Biochemist: How does a small helical binder hold on to a surface that mixes long, positively charged side chains with polar groups and only a little exposed hydrocarbon? That is the problem posed by this site on an ArsR family transcriptional regulator from Betaproteobacteria.

The target sequence is MSELFEEVANYFSLLCEPTRLKILYAVCNGERSVGDIVNEVESTQANVSRQINMLYRAKILARRKEGTQVYYRVDDEKTVDLCKAVCGRVAAQIGMPSPVVQLPVVAPKRRVAAR

The starting minibinder is MDERLIERILEILEESENLDDLHNDVLDVLEEFREEAEGDEELREEYSSLQLKISEAFAIAEEDAEEEGGDEESEEDAFEAFKEKVREYLEELQ

Computed backbone of the complex, before any changes:
């Protein structure tokens, strides 16, 4: 039982960093190269590369190579959905849209995706 | 390109024992020199471009090792291939 909650805490620690959250939002709409992500997140190349590797090794991101380029995409859609939900709630509370990626702010309408 | 940076990276290539350390140490040294190059946008762009190439070469080396089975021999091959890529990039900048 305590082992489970330690693992859950470790999982949330992966999300507990603003640059990593910005990276997730940069790739949530489609595959991105490392260069595209660096340009969108506006952090250093070294920091972005390190953060991407943490997300990849945690299986939150997947990647594929194409020649000499590497593209990252979301692998763990449930984690991204969690982040979007939290981001929407926080943005509504403080009266601002998400600043990293132009994602729809979840309006107070109940949003039920067609299942 | 700063000759001191090239010497630092060559030392990292000789001293590093695995793919992760080599990758992180090279990116970190490049960031140190990029920060010292404030005011020289061409040089900062050269350092950023090299950091990107290194990040992509690292990911490719990891993918190649996984495709070869991910055993100790595959990891050693990927490490050596990555070292050669880093050397190639340094030579292209001189």
């Amino acid at each position: 039982m305590s082992e489970l909650f330690e693992e859950v805490a470790n999982y949330f620690s992966l999300l507990c960093e603003p640059t990593r959250l910005k990276i997730l939002y940069a790739v949530c709409n489609g595959e991105r190269s490392v260069g595209d992500i660096v340009n969108e997140v506006e952090s250093t190349q070294a920091n972005v590369s390190r953060q991407i590797n943490m997300l990849y090794r945690a299986k939150i991101l997947a990647r594929r190579k194409e020649g000499t380029q590497v593209y990252y995409r979301v692998d763990d859609e449930k984690t991204v959905d969690l982040c979007k939900a939290v981001c929407g709630r926080v943005a509504a509370q403080i009266g601002m849209p998400s600043p990293v990626v132009q994602l729809p702010v979840v309006a107070p309408k109940r949003r039920v995706a067609a299942r | 390109m700063d000759e001191r940076l090239i010497e630092r990276i060559l030392e990292i290539l000789e001293e590093s024992e695995n793919l992760d350390d080599l990758h992180n140490d090279v990116l970190d040294v490049l960031e140190e020199f990029r920060e010292e190059a404030e005011g020289d946008e061409e040089l900062r762009e050269e350092y950023s471009s090299l950091q990107l190439k290194i990040s992509e070469a690292f990911a490719i080396a990891e993918e190649d090792a996984e495709e070869e089975g991910g055993d100790e021999e595959s990891e050693e091959d990927a490490f050596e291939a990555f070292k050669e890529k880093v050397r190639e990039y340094l030579e292209e900048l001189q």

Structural biologist: The structures and binding outcomes here are all predictions, with no affinity measurements behind them. The binder uses its second and third helices. The second lies against target Thr44, Ala46, Arg50 and Arg57. The third reaches from target Val34 and Gln45 to the strands carrying Arg63, Lys65 and Val70. Each trial is compared with the template, meaning the best design so far.

Biochemist: The first trial is Gln51→Arg, in the binder's third helix. How does it fare?

Structural biologist: It is predicted to destabilize the complex severely. Binder Gln51 rests against target Gln45, whereas the arginine variant has no reliable placement. A longer, positive side chain may be hard to accommodate on an already basic surface.

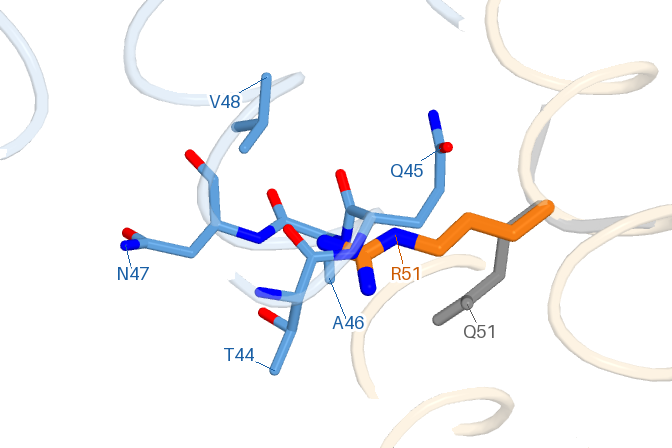
Gln51→Arg laid onto the template's pose near target Thr44, Gln45 and Ala46, with the old side chain gray, the new one orange and target residues blue. These views use one predicted model apiece and draw its polar contacts as dashes; the text goes by what most predictions agree on, which may be fewer bonds.

Biochemist: What about Asp64→Ala, farther along that helix?

Structural biologist: That is computed to be unfavorable. Binder Asp64 forms a salt bridge with target Lys65, which a methyl group cannot do, and the binding geometry becomes uncertain. The charge pairing probably helps anchor this end of the helix.

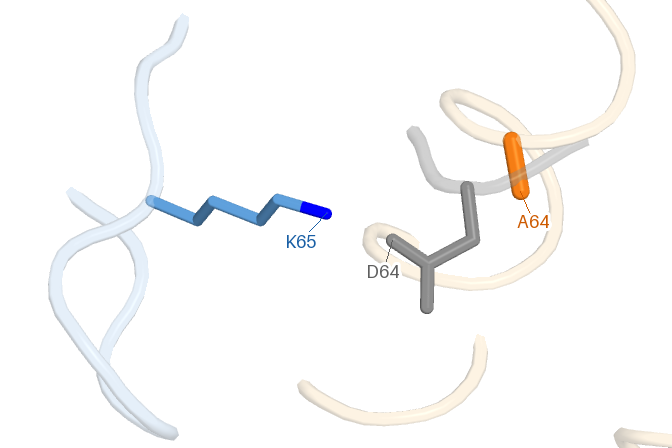
Asp64→Ala beside target Lys65.

Biochemist: And Glu56→Asp, in the middle of the same helix?

Structural biologist: It is expected to enhance affinity, and it becomes the template. Glu56 only grazes target Thr68, Gln69 and Val70, while the shorter aspartate settles against Gln69 and Val70. Binder Gln51 also gains a backbone hydrogen bond with target Gln45, and binder Leu52 now meets that residue. Removing a methylene may let the helix seat more closely.

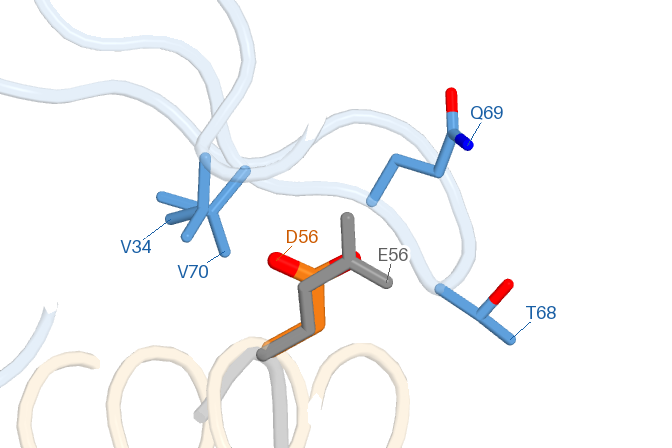
Glu56→Asp with target Val34, Thr68, Gln69 and Val70.

Biochemist: What happens with Leu52→Thr/Asp56→Lys?

Structural biologist: The pair is predicted to be very damaging. In the template, Leu52 covers target Val34, Gly35 and Gln45, and Asp56 lies on Gln69 and Val70. The variant finds no convincing pose. It both shrinks a hydrophobic side chain and reverses a charge, and this trial cannot separate those effects.

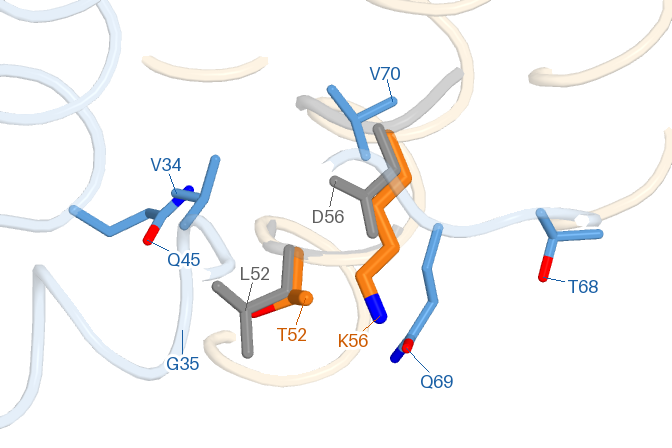
Leu52→Thr/Asp56→Lys laid onto the template's pose near target Val34, Gln45, Gln69 and Val70.

Biochemist: Leu27→Lys/Glu67→Arg changes both contact helices. What is the result?

Structural biologist: It is expected to reduce affinity sharply. Leu27 sits against target Ala46, and Glu67 only brushes target Lys65 in this template. With both replaced, the docking is unresolved. Two new positive charges facing a basic target are a plausible cause, though neither is tested alone.

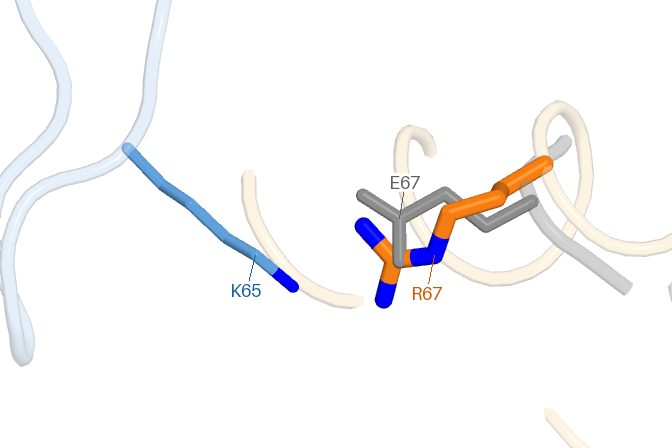
The Glu67→Arg part of the pair, laid onto the template's pose beside target Lys65.

Biochemist: How about Glu31→Leu/Asp64→Glu?

Structural biologist: That is computed to be strongly unfavorable. The template has Glu31 against target Thr44 and Asp64 paired with target Lys65, but the variant has no dependable arrangement. One substitution removes a charge and the other lengthens an acid, so the cause remains open here.

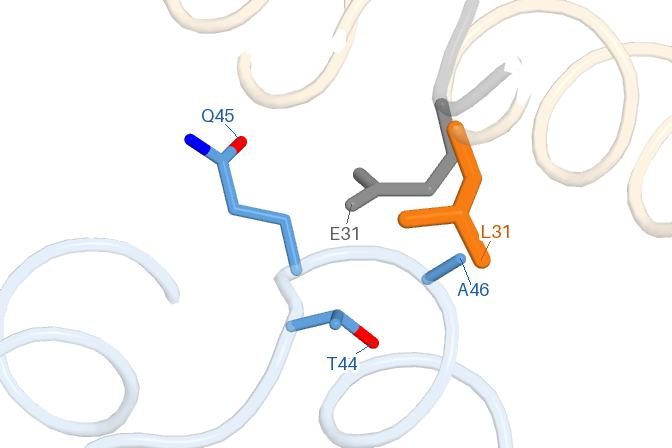
The Glu31→Leu part of the pair near target Thr44, Gln45 and Ala46.

Biochemist: And Glu31→Asp, in the second helix?

Structural biologist: It is predicted to be tolerated, with essentially no change, so the template stays. Aspartate keeps the contact with target Thr44 and adds hydrogen bonds to that residue and to the backbone of target Ala46. Those bonds bring no net gain, perhaps because they replace bonds to water.

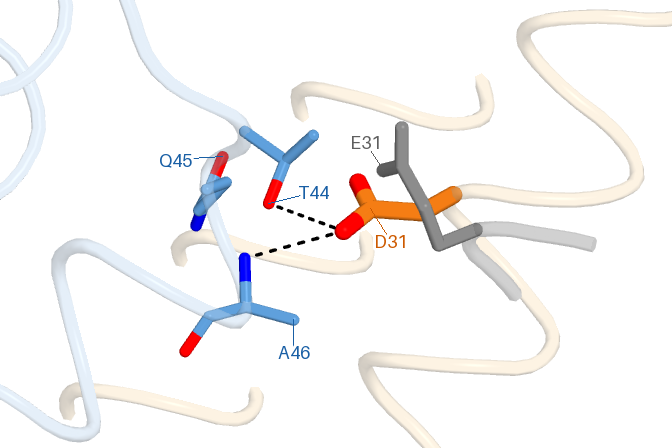
Glu31→Asp with target Thr44, Gln45 and Ala46.

Biochemist: What does Gln51→Arg/Glu67→Gly do?

Structural biologist: It is predicted to destabilize the complex greatly. Gln51 has packing and a backbone hydrogen bond with target Gln45, while Glu67 is marginal to target Lys65. The variant cannot be placed with confidence. Arg51 had a similar effect alone on the starting design, so it may be enough, although glycine could also loosen the helix.

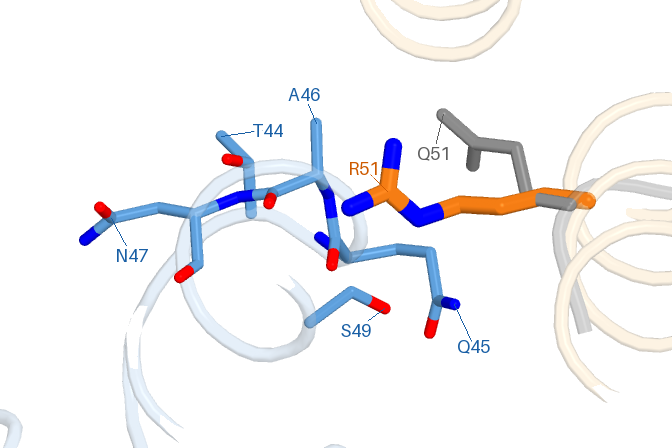
The Gln51→Arg part of the pair, laid onto the template's pose near target Thr44, Gln45 and Ser49.

Biochemist: What is the outcome of Asn24→Ser/Ala59→Leu?

Structural biologist: It is computed to be highly unfavorable. Asn24 lies along target Arg50, and Ala59 fits against target Arg63 and Val70. No trustworthy pose emerges after the change. Leucine could crowd a space suited to a methyl group, but the shortened residue 24 may contribute too.

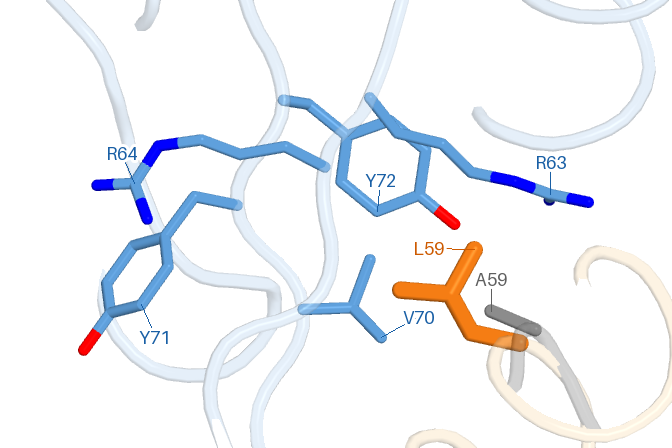
The Ala59→Leu part of the pair, laid onto the template's pose near target Arg63, Val70 and Tyr72.

Biochemist: What about Asp64→Glu by itself?

Structural biologist: It is computed to be neutral and is not carried forward. The salt bridge to target Lys65 survives, although binder Glu63 loses its hydrogen bond to target Tyr56. Set beside the alanine result, this suggests that charge matters more than length here. It also points to Leu31, alone or in combination, as the trouble in Glu31→Leu/Asp64→Glu.

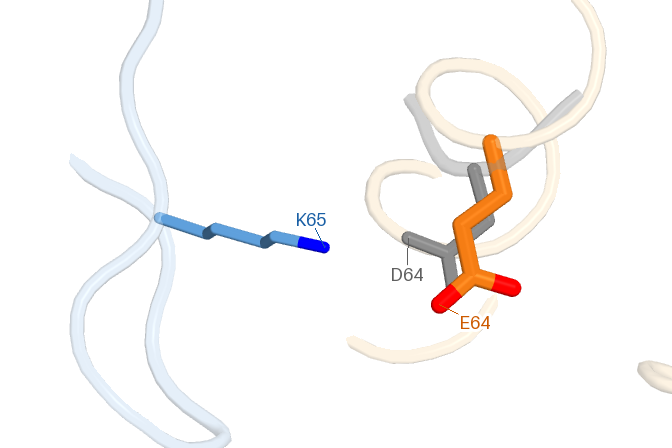
Asp64→Glu beside target Lys65.

Biochemist: And Glu31→His?

Structural biologist: That is expected to reduce affinity. Histidine leans on target Thr44 just as glutamate does, so the contacts alone do not explain it. An acid may be preferred because Thr44 lies at the start of a target helix, where exposed backbone NH groups favor negative charge.

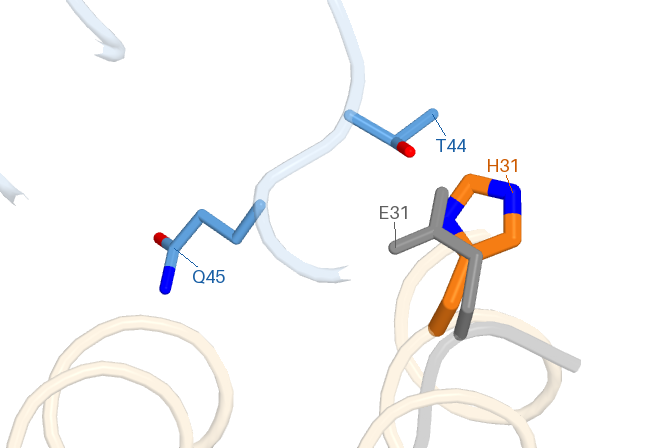
Glu31→His with target Thr44 and Gln45.

Biochemist: Ile60→Leu swaps one isomer for another. How does it come out?

Structural biologist: It is predicted to be damaging. Both side chains touch target Lys65, Thr68 and Val70, so no missing partner accounts for the difference. Isoleucine branches closer to the backbone, and that shape may fit better between the target's strands and their connecting loop.

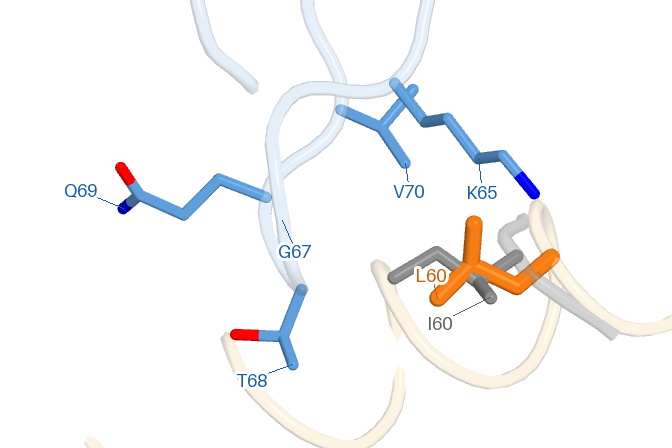
Ile60→Leu among target Lys65, Thr68 and Val70.

Biochemist: What about Glu62→Met, in the third helix?

Structural biologist: It is computed to be unfavorable. Glu62 forms salt bridges with target Arg57 and Arg63, whereas methionine merely lies against them. Binder His23 gains contact with target Ser49, but binder Leu52 leaves target Gly35, and binder Glu63 loses its hydrogen bond to target Tyr56. Packing apparently cannot make up for the missing charge.

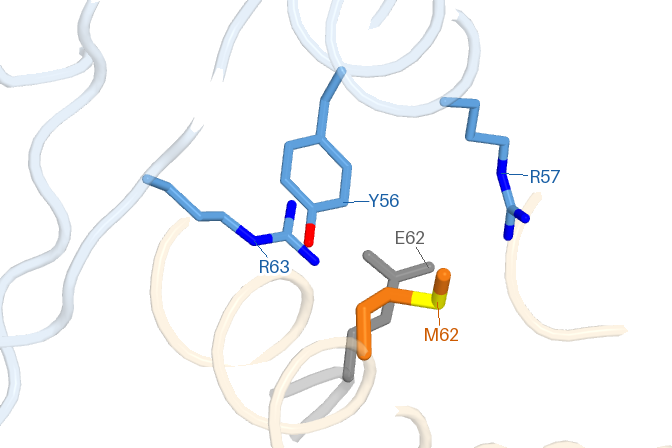
Glu62→Met with target Tyr56, Arg57 and Arg63.

Biochemist: And Asp56→Lys alone?

Structural biologist: It is predicted to destabilize the complex severely. The fit of Asp56 against target Gln69 and Val70 gives way to an ill-defined pose. Lysine is both longer and oppositely charged, and either could matter. This substitution could account for the earlier paired result, which leaves the effect of Leu52→Thr unknown.

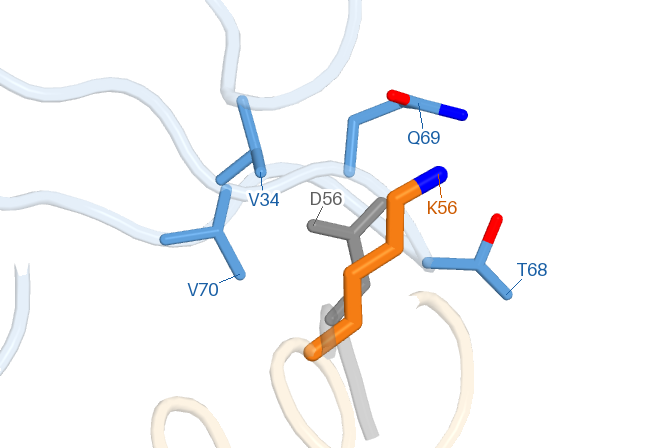
Asp56→Lys near target Val34, Thr68, Gln69 and Val70.

Biochemist: What happens with Ser55→Ile, one position earlier?

Structural biologist: It is expected to enhance affinity greatly, and it becomes the template. Serine hydrogen-bonds to target Gln45 and Ser49. Isoleucine instead packs against both and reaches target Val34. Around it, binder His23 gains a hydrogen bond to target Ser49, binder Ser48 gains a backbone hydrogen bond with target Gln45, and binder Gln51 trades its backbone bond to Gln45 for a side-chain one. The likely benefit is burying hydrocarbon while neighbors satisfy the polar groups that serine leaves behind.

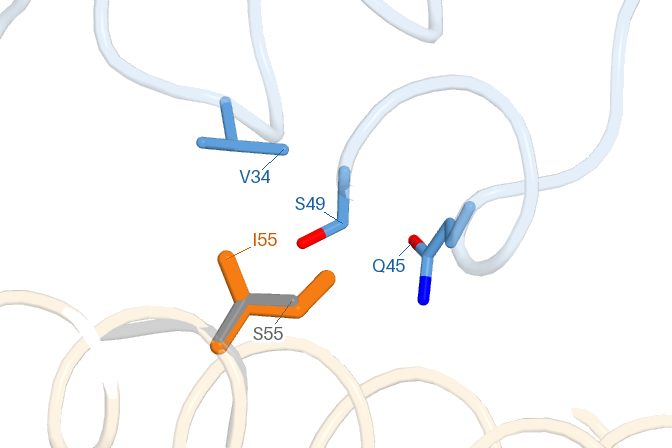
Ser55→Ile with target Val34, Gln45 and Ser49.

Biochemist: How does Glu62→Trp fare?

Structural biologist: It is predicted to be damaging. Tryptophan rests against target Arg57 and Arg63 but gives up glutamate's salt bridges to them. Aromatic rings can stack well with arginine, yet this result and the methionine one both suggest that these arginines prefer a carboxylate.

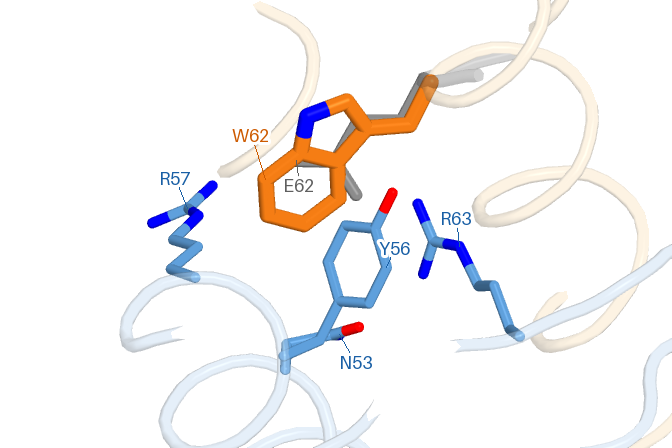
Glu62→Trp with target Asn53, Tyr56, Arg57 and Arg63.

Biochemist: And Glu67→Leu?

Structural biologist: It is predicted to be tolerated, without any real gain or loss, and the template is kept. Glu67 has only a glancing contact with target Lys65 here, and leucine has no lasting partner. This charge seems dispensable, though that does not establish that arginine or glycine would be harmless.

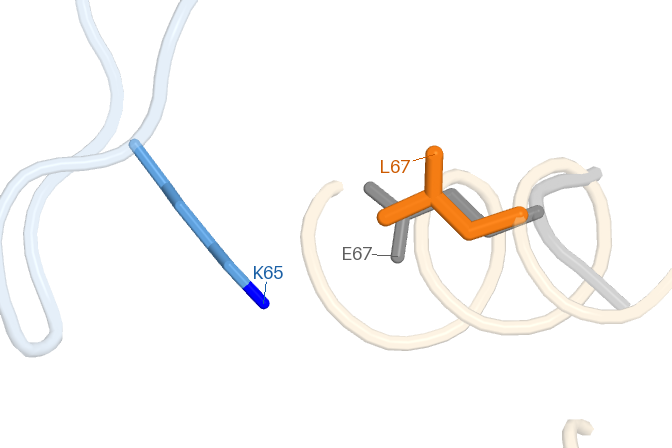
Glu67→Leu beside target Lys65.

Biochemist: What about Asp20→Leu/His23→Leu, in the second helix?

Structural biologist: The pair is predicted to be advantageous and is carried forward. Asp20's salt bridge to target Arg57 is replaced by leucine packing on Asn53 and Arg57. His23's hydrogen bond to target Ser49 gives way to a light touch on Ser49 and Asn53. Some packing is lost: binder Leu52 with target Val34, Ile55 with Gln45, and Phe58 with Asn53. Covering Arg57's hydrocarbon stem while binder Glu62 still pairs with its charge may help, but neither leucine can be credited separately.

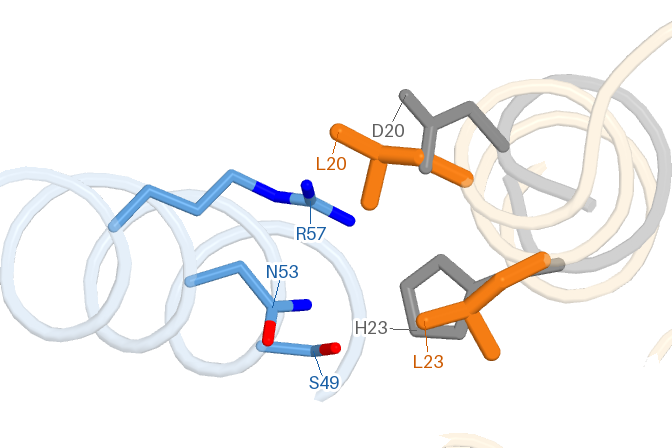
Asp20→Leu/His23→Leu with target Ser49, Asn53 and Arg57.

Biochemist: Which design is best overall?

Structural biologist: The one carrying Asp20→Leu/His23→Leu/Ser55→Ile/Glu56→Asp. It is computed to be far more favorable than the start, with a confidently modelled interface.

Its sequence is MDERLIERILEILEESENLLDLLNDVLDVLEEFREEAEGDEELREEYSSLQLKIIDAFAIAEEDAEEEGGDEESEEDAFEAFKEKVREYLEELQ

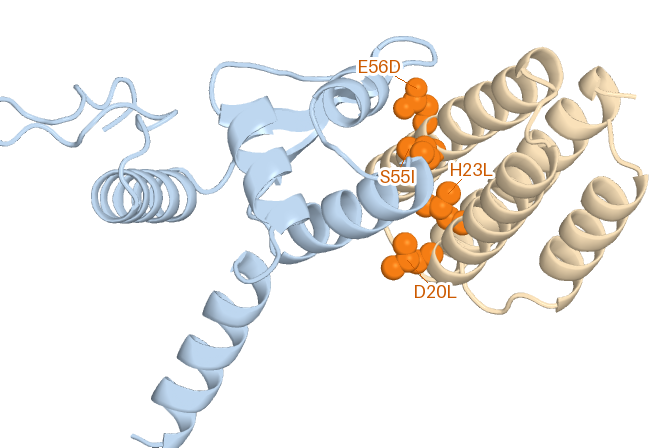
The whole final complex, with the target pale blue, the binder pale orange and the side chains that differ from the start shown as orange spheres.

Biochemist: So what does this target want from a binder?

Structural biologist: The predictions favor a closely fitted hydrophobic center with acids around it. On the binder, that means isoleucine at 55 against target Val34 and Ser49, isoleucine at 60 against target Lys65, Thr68 and Val70, and a short aspartate at 56 beside target Val70. Leucines at 20 and 23 are favored as a pair. Binder Leu27, Leu52 and Ala59 also line the interface, although none is changed on its own.

Among the polar positions, the predictions favor glutamate at 62 for target Arg57 and Arg63, either acid at 64 for target Lys65, either acid at 31 by target Thr44, and glutamine at 51 for target Gln45. Binder Asp28 and Glu63 pair with target Arg50 and Arg63, respectively, but are untested. Binder Glu67 pairs with target Lys65 in the final model, yet appeared expendable earlier.

The models argue against positive side chains at 51 and 56, against uncharged replacements at 31, 62 and 64, and against treating leucine as equivalent to isoleucine at 60.